Editing a minibinder against a Bacillota mRNA interferase

The starting design was a 67-residue minibinder that laid two helices, and the loop between them, against an mRNA interferase from Bacillota.

Starting design: SKKLTPRQRRAFLKLAKKQEAYEAAARKRAKESGDGDPDEDPWDLFSPKVRKALAAAYKVLLEMLDS

Target: MVNKWEIYFCNLNPTQGSEQQGKRPVLVISNDAVNHVLPVSTVLPLSSVKAGHKVYPTEVFLSSKTSGLPKDSVAMCQQIRTLSHDRFENLVSTLQDVDLQDEIKEALRQYLEL

Co-folded model of the target and the binder:
């Protein structure tokens, strides 16, 4: 069962030839009313970052310790998407830090002009 | 305790299907034409027009859930 603030590896490219490269970590941002009733959830993809990466206002930095991923990453609001649960694979972690949850909500509000 | 209305359910499912269709079309175009990398994240393959349409749809959808 998919829950809000969980981080999963998801298959973002289900077509042949690139199945291994289509697997990316995502952060679930849809409410559990959606997650538990519908076969889809809305997510923000995570991308690993290099030293010196500038974090834009539509991105939120997540340390590897916070995300449970091997590398530091950013959650990218501009790449928001809604995915079928069939694409969800391994649960990595749950983002429990309320301050980071608030940062993500604020970044979404800025990107979407909510 | 907050429940989805039938209208909200349809909107979420419709957006998910529309997004999958845009992604599949973008990957197919990149693979067939050689313009762009079909293994790239589909967002990077979208036109600015498609990106804008999806952002607007997400704004409406998320505002519906916030009421």
């Amino acid at each position: 069962m998919v829950n809000k603030w969980e981080i999963y590896f998801c298959n973002l490219n289900p077509t042949q030839g690139s199945e291994q490269q289509g697997k990316r970590p995502v952060l679930v941002i849809s409410n559990d009313a959606v997650n538990h009733v519908l076969p889809v959830s809305t997510v923000l993809p995570l991308s690993s970052v290099k030293a010196g990466h500038k974090v834009y206002p539509t991105e939120v930095f997540l340390s590897s310790k916070t995300s449970g991923l091997p590398k530091d990453s950013v959650a990218m609001c501009q790449q928001i998407r809604t995915l079928s649960h069939d694409r969800f694979e391994n649960l990595v972690s749950t983002l429990q830090d309320v301050d980071l949850q608030d940062e993500i909500k604020e970044a979404l509000r800025q990107y979407l002009e909510l | 305790s907050k429940k989805l209305t039938p209208r909200q359910r349809r909107a979420f499912l419709k957006l998910a299907k529309k997004q999958e269709a845009y992604e599949a079309a973008a990957r197919k175009r990149a693979k067939e034409s050689g313009d762009g990398d079909p293994d790239e994240d589909p967002w990077d393959l979208f036109s600015p027009k498609v990106r804008k349409a999806l952002a607007a749809a997400y704004k409406v959808l998320l505002e519906m859930l916030d009421s």

At one end, binder L4, R9, F12 and L13 covered a hydrophobic patch formed by target A33, V34, L38 and P39. In the connecting loop, binder D41 paired with target R24 and R81, while W43 rested on target Q78 and Q79. The second helix set Y58 against the target stretch from I80 to T82, and K59 against the target's C-terminal tail. All structures and binding effects described here were computed, and only experiments could confirm them.

1. The first mutant combined D39N in the loop with L62F in the second helix. D39 had only grazed target N13 and Q21, and L62 had just reached target I80 and L112. The result was a better predicted binder and became the baseline. N39 made a backbone hydrogen bond to target N13, and F62 settled against target I29, I80, L112 and L114. The ring probably filled that hydrophobic pocket more fully, though either edit could have contributed.

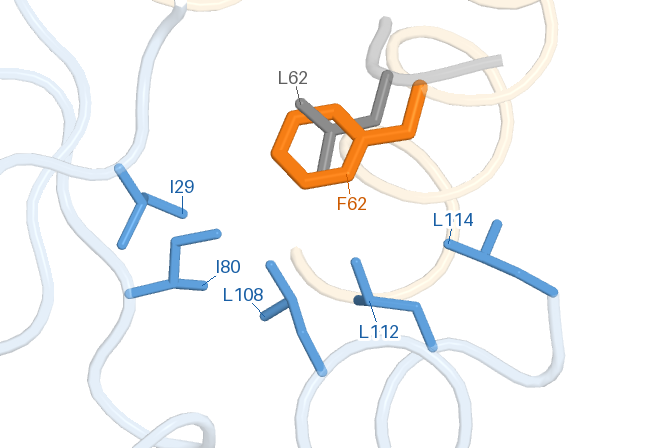
L62F beside target I29, I80, L112 and L114, with the old side chain gray, the new one orange and target residues blue. Dashes in these pictures mark polar contacts in a single prediction; only those that persist from model to model count as bonds in the text.

2. Next came L13V and Q19R, both in the first helix. L13 had rested on target L38 and P39, while Q19 lay against target R81 and hydrogen-bonded to the T82 backbone. This was a far poorer predicted binder, and the baseline stayed. The mutant could not be placed reliably. An arginine beside target R81 may have been repelled, or the shorter valine may have loosened the packing.

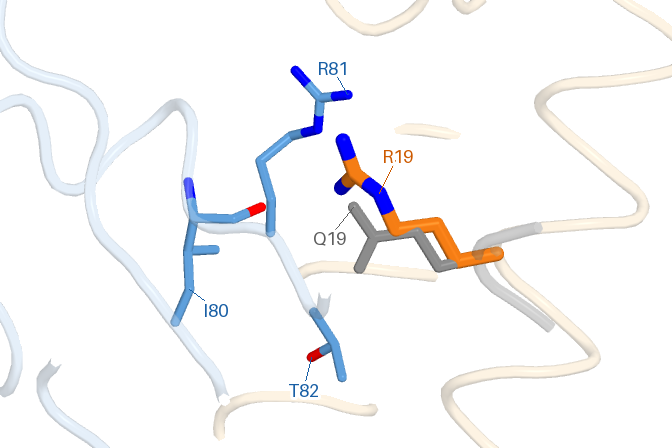
Q19R laid onto the baseline's pose, near target I80, R81 and T82.

3. F62V alone removed the ring that touched target I29, I80, L112 and L114. It gave a poorer predicted binder, so F62 was kept. Valine still reached target L112 and L114 but lost I29 and I80, although binder Y58 regained a contact with target T42. This suggested that the pocket favored a side chain large enough to span it.

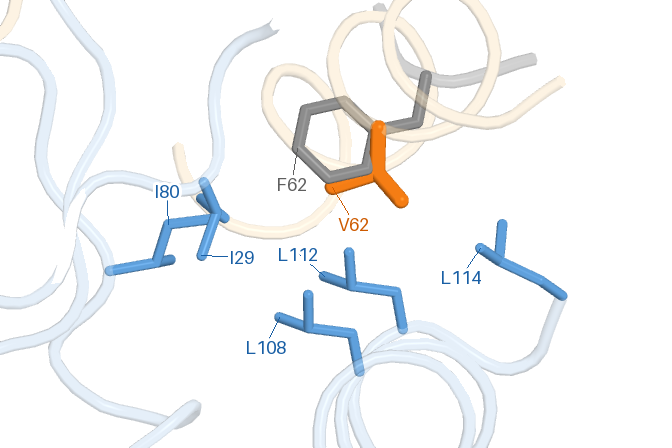
F62V among target I29, I80, L108, L112 and L114.

4. E40V changed a loop glutamate that had only brushed target N13. Predicted binding was about the same, and the edit was not kept. V40 found no lasting partner. Binder W43 traded target Q78 for L12, P45 and R81, while binder D41 lost its salt bridge to target R81, shifts that may have offset one another.

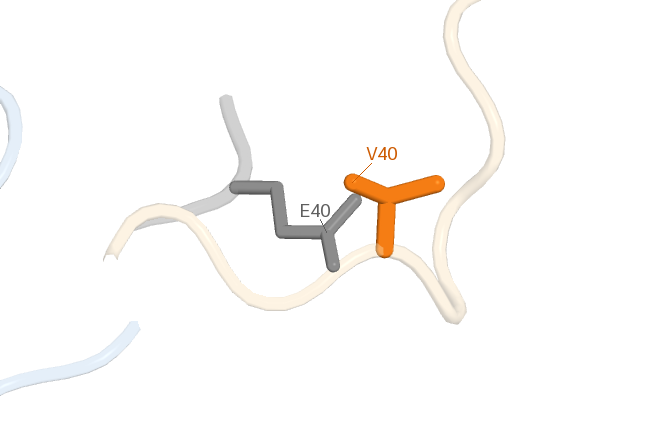
E40V with the old binder laid onto the new pose and no target residue near enough to draw.

5. Q19D was paired with Y58W. Both old residues had touched target R81 and hydrogen-bonded to the T82 backbone. Y58 also bonded to that threonine's side chain and leaned on target I80 and L112. The pair made a much poorer predicted binder and was dropped. No dependable pose emerged. Tryptophan is bulkier than tyrosine and lacks its hydroxyl, and aspartate lacks glutamine's donor amide, so either could have broken those bonds.

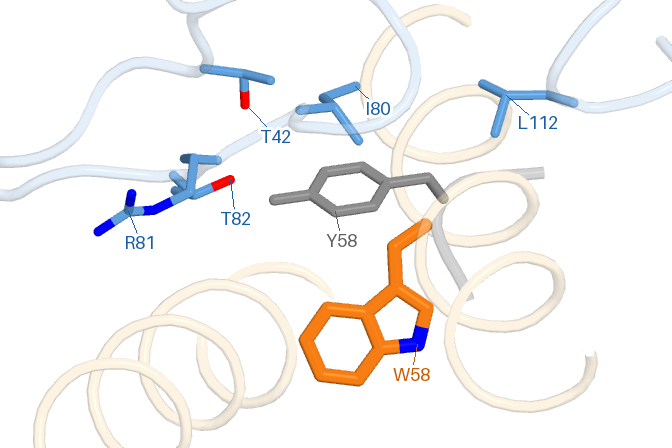
Y58W laid onto the baseline's pose, among target T42, I80, R81, T82 and L112.

6. Another mutant joined P42D to Y58I. In the loop, P42 had made only glancing contact with target R81, whereas Y58 engaged target I80, R81, T82 and L112. This too was a far poorer predicted binder, and neither edit was retained. Its position on the target was uncertain. Isoleucine could not supply the tyrosine's hydrogen bonds, a plausible cause, but losing proline might also have loosened the loop.

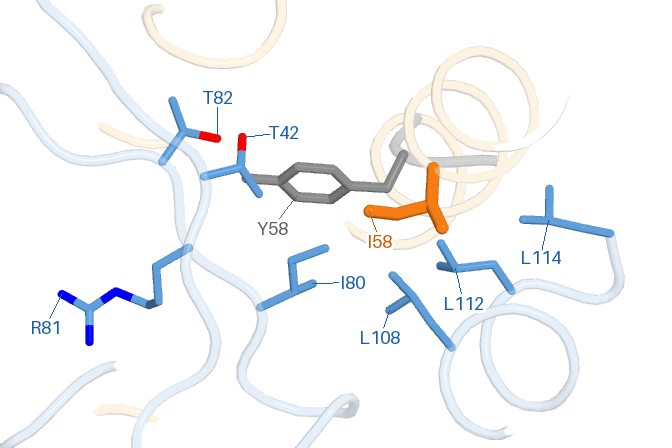
Y58I laid onto the baseline's pose, near target T42, I80, R81, T82 and L112.

7. K2N and E63S altered opposite ends of the binder, where K2 had skimmed target A33 and E63 had lain against target L114. The mutant was neither a better nor a poorer predicted binder, and the baseline stood. N2 and S63 touched those partners only lightly, while binder Y58 picked up target T42 and binder K59 packed against target E113. Both edited sites seemed peripheral.

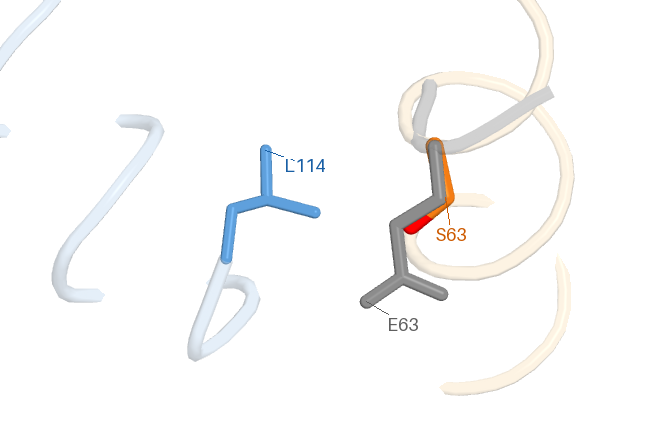
E63S beside target L114.

8. E63M put a hydrophobic side chain where glutamate had met target L114. It was a comparable predicted binder and was not carried forward. Methionine might have suited a leucine neighbor, but it scarcely reached L114, which probably explained the lack of gain. Elsewhere, binder K59 gained packing against target E113, and binder R27 no longer sat near target R87.

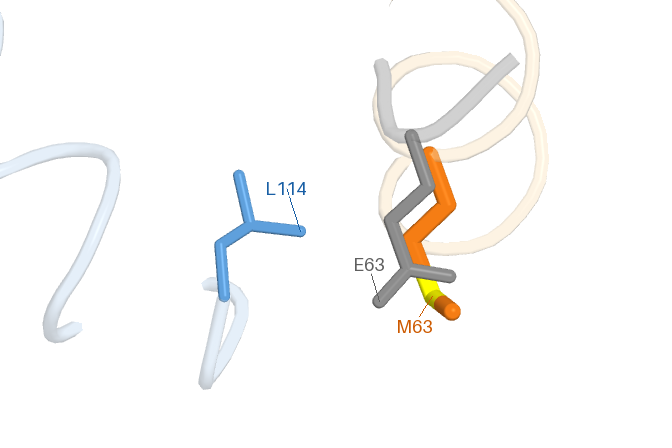
E63M next to target L114.

9. W43Y exchanged the loop aromatic that rested on target Q78 and Q79. Predicted binding was essentially unchanged, so W43 remained. Tyrosine held both contacts, added target R81 and hydrogen-bonded to the Q78 backbone. Either ring apparently served here, and the extra contacts brought no clear advantage.

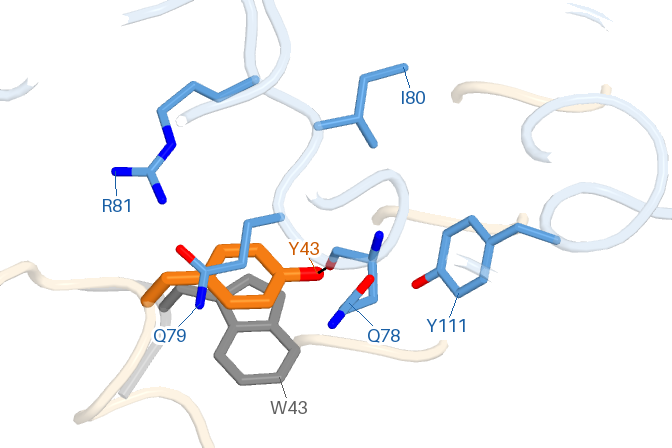
W43Y with target Q78, Q79, I80, R81 and Y111.

10. L4K came with A16I. Near the binder's N-terminus, L4 had covered target A33, V34 and L38, and in the first helix A16 had touched target T82. The outcome was a poorer predicted binder, which was set aside. I16 kept target T82 and added V40, but K4 made no stable contact. Uncovering the hydrophobic patch was a likely cost, although the isoleucine's effect could not be separated.

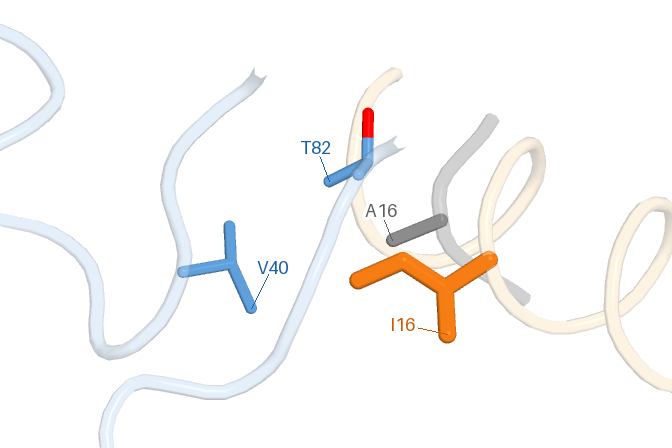
A16I beside target V40 and T82.

11. E23Y and S67Q followed. In the baseline, E23 on the first helix formed a salt bridge with target R81, and the terminal S67 had no regular partner. This mutant was a better predicted binder, and both edits entered the baseline. Y23 lay against target R81, while Q67 stayed free. Binder E20 gained a salt bridge to target R81 as binder D41 lost its own, and binder Q19 added a hydrogen bond to the target I80 backbone. Aromatic rings pack well against arginine, so this rearrangement plausibly helped, though E23Y was never tested alone.

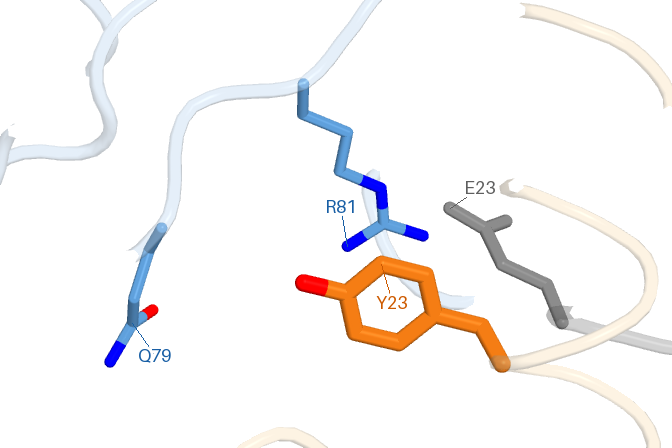
E23Y near target Q79 and R81.

12. Y23R then replaced the ring lying against target R81. That single edit produced a far poorer predicted binder, and Y23 stayed. There was no trustworthy pose to inspect. Because both glutamate and tyrosine had been accommodated, the likeliest reason was repulsion from target R81 and nearby R87.

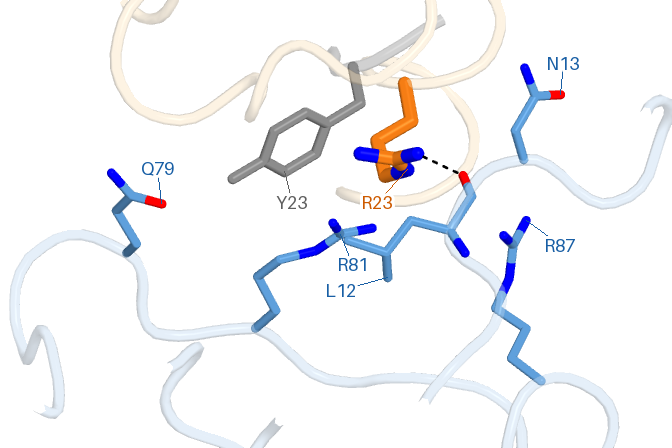
Y23R with target L12, N13, Q79, R81 and R87.

13. Y58L changed only the tyrosine that contacted target T42, I80, R81 and L112 and hydrogen-bonded to T82. A much poorer predicted binder resulted, leaving the baseline as it was. The mutant had no well-defined placement. Hydrophobicity alone apparently could not replace the ring and its hydroxyl, which also fitted the earlier mutants carrying tryptophan or isoleucine here.

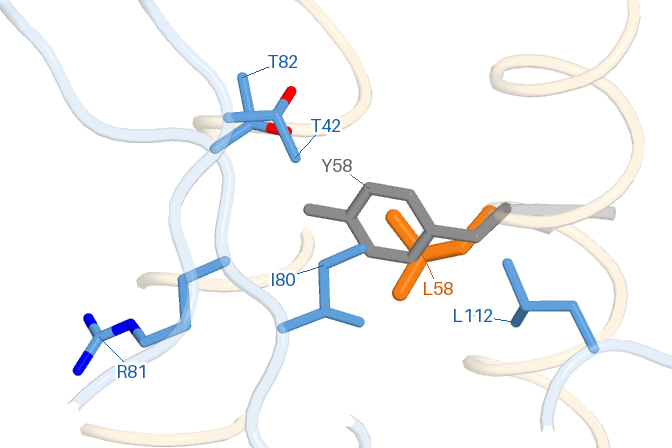
Y58L among target T42, I80, R81, T82 and L112.

14. F12V shrank a first-helix residue that had covered target V34 and L38. It was a better predicted binder and became the baseline. V12 touched only target L38, so the contacts did not explain the gain. Perhaps the smaller side chain let the helix sit more comfortably.

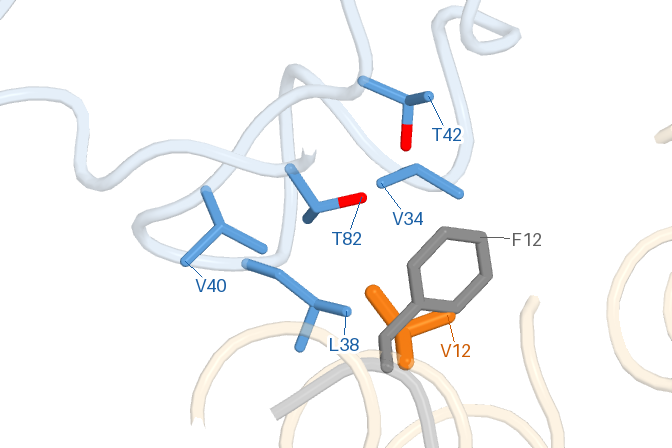
F12V near target V34, L38 and V40.

15. S1W was combined with R27M. S1 had no settled contact, while R27, in the first helix, leaned on target P14 close to the like charge of target R81. The mutant was a poorer predicted binder and was discarded. W1 reached target A33, M27 kept target P14, and binder V12 gained target V34, but binder E63 lost target L114. Removing a possible repulsion was evidently not enough, and the contacts did not show which edit carried the cost.

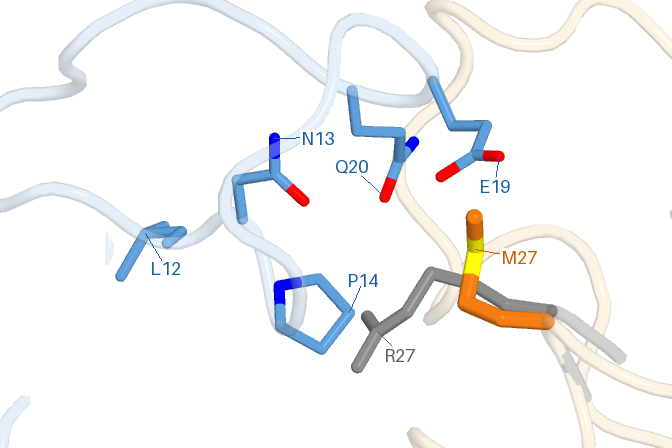
R27M near target L12, N13 and P14.

16. V12F and R27H changed the valine on target L38 and the arginine on target P14. Together they gave a poorer predicted binder, and the baseline held. F12 again covered target V34 and L38, H27 left target P14 and only skimmed Q16, and binder E63 lost target L114. Undoing the favorable F12V edit probably contributed, leaving the histidine's share unclear.

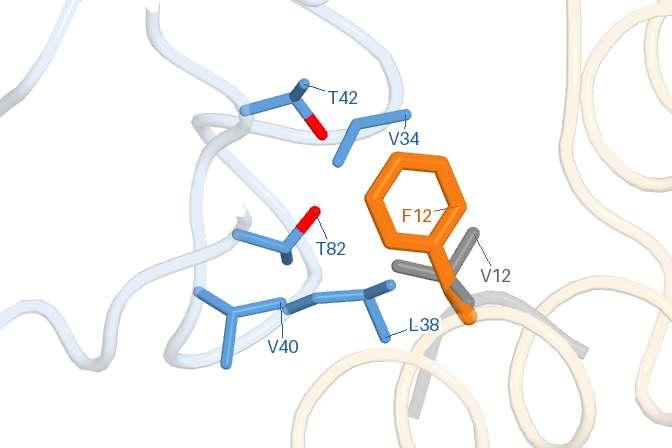
V12F near target V34, L38 and V40.

The best design was therefore mutant 14, carrying F12V, E23Y, D39N, L62F and S67Q. It was a far better predicted binder than the starting design, with a confidently modelled interface.

Final design: SKKLTPRQRRAVLKLAKKQEAYYAAARKRAKESGDGDPNEDPWDLFSPKVRKALAAAYKVLFEMLDQ

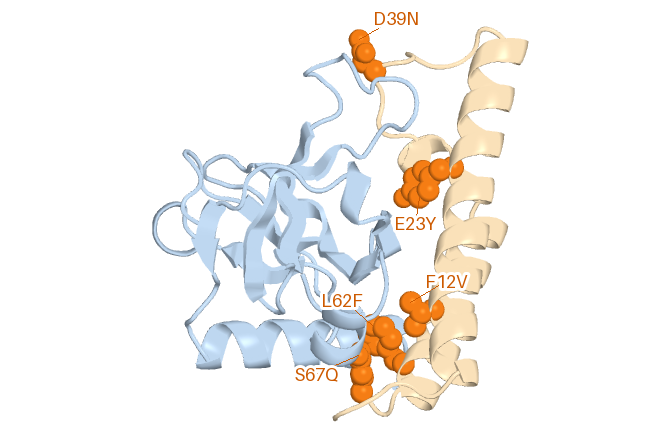
The final complex, with the target pale blue, the binder pale orange and side chains that differ from the start as orange spheres.

For this target, the predictions favored two aromatic anchors on the binder's second helix: a tyrosine at 58 hydrogen-bonding to target T82, and a phenylalanine at 62 spanning target I29, I80, L112 and L114. Around target R81, the preferred binder offered a neutral hydrogen-bond donor at 19, an acid at 20 and a tyrosine at 23. Over the target patch from A33 to V40, it kept leucines at 4 and 13 and did better with valine than phenylalanine at 12. Binder position 43 accepted either tryptophan or tyrosine, and positions 2, 40 and 63 tolerated the edits tried.

The predictions argued most directly against replacing binder Y58, shrinking F62 or putting a positive charge at 23. On the weaker evidence of paired edits, they also discouraged charged residues at 4 and 19, a shorter side chain at 13 and the loss of R27.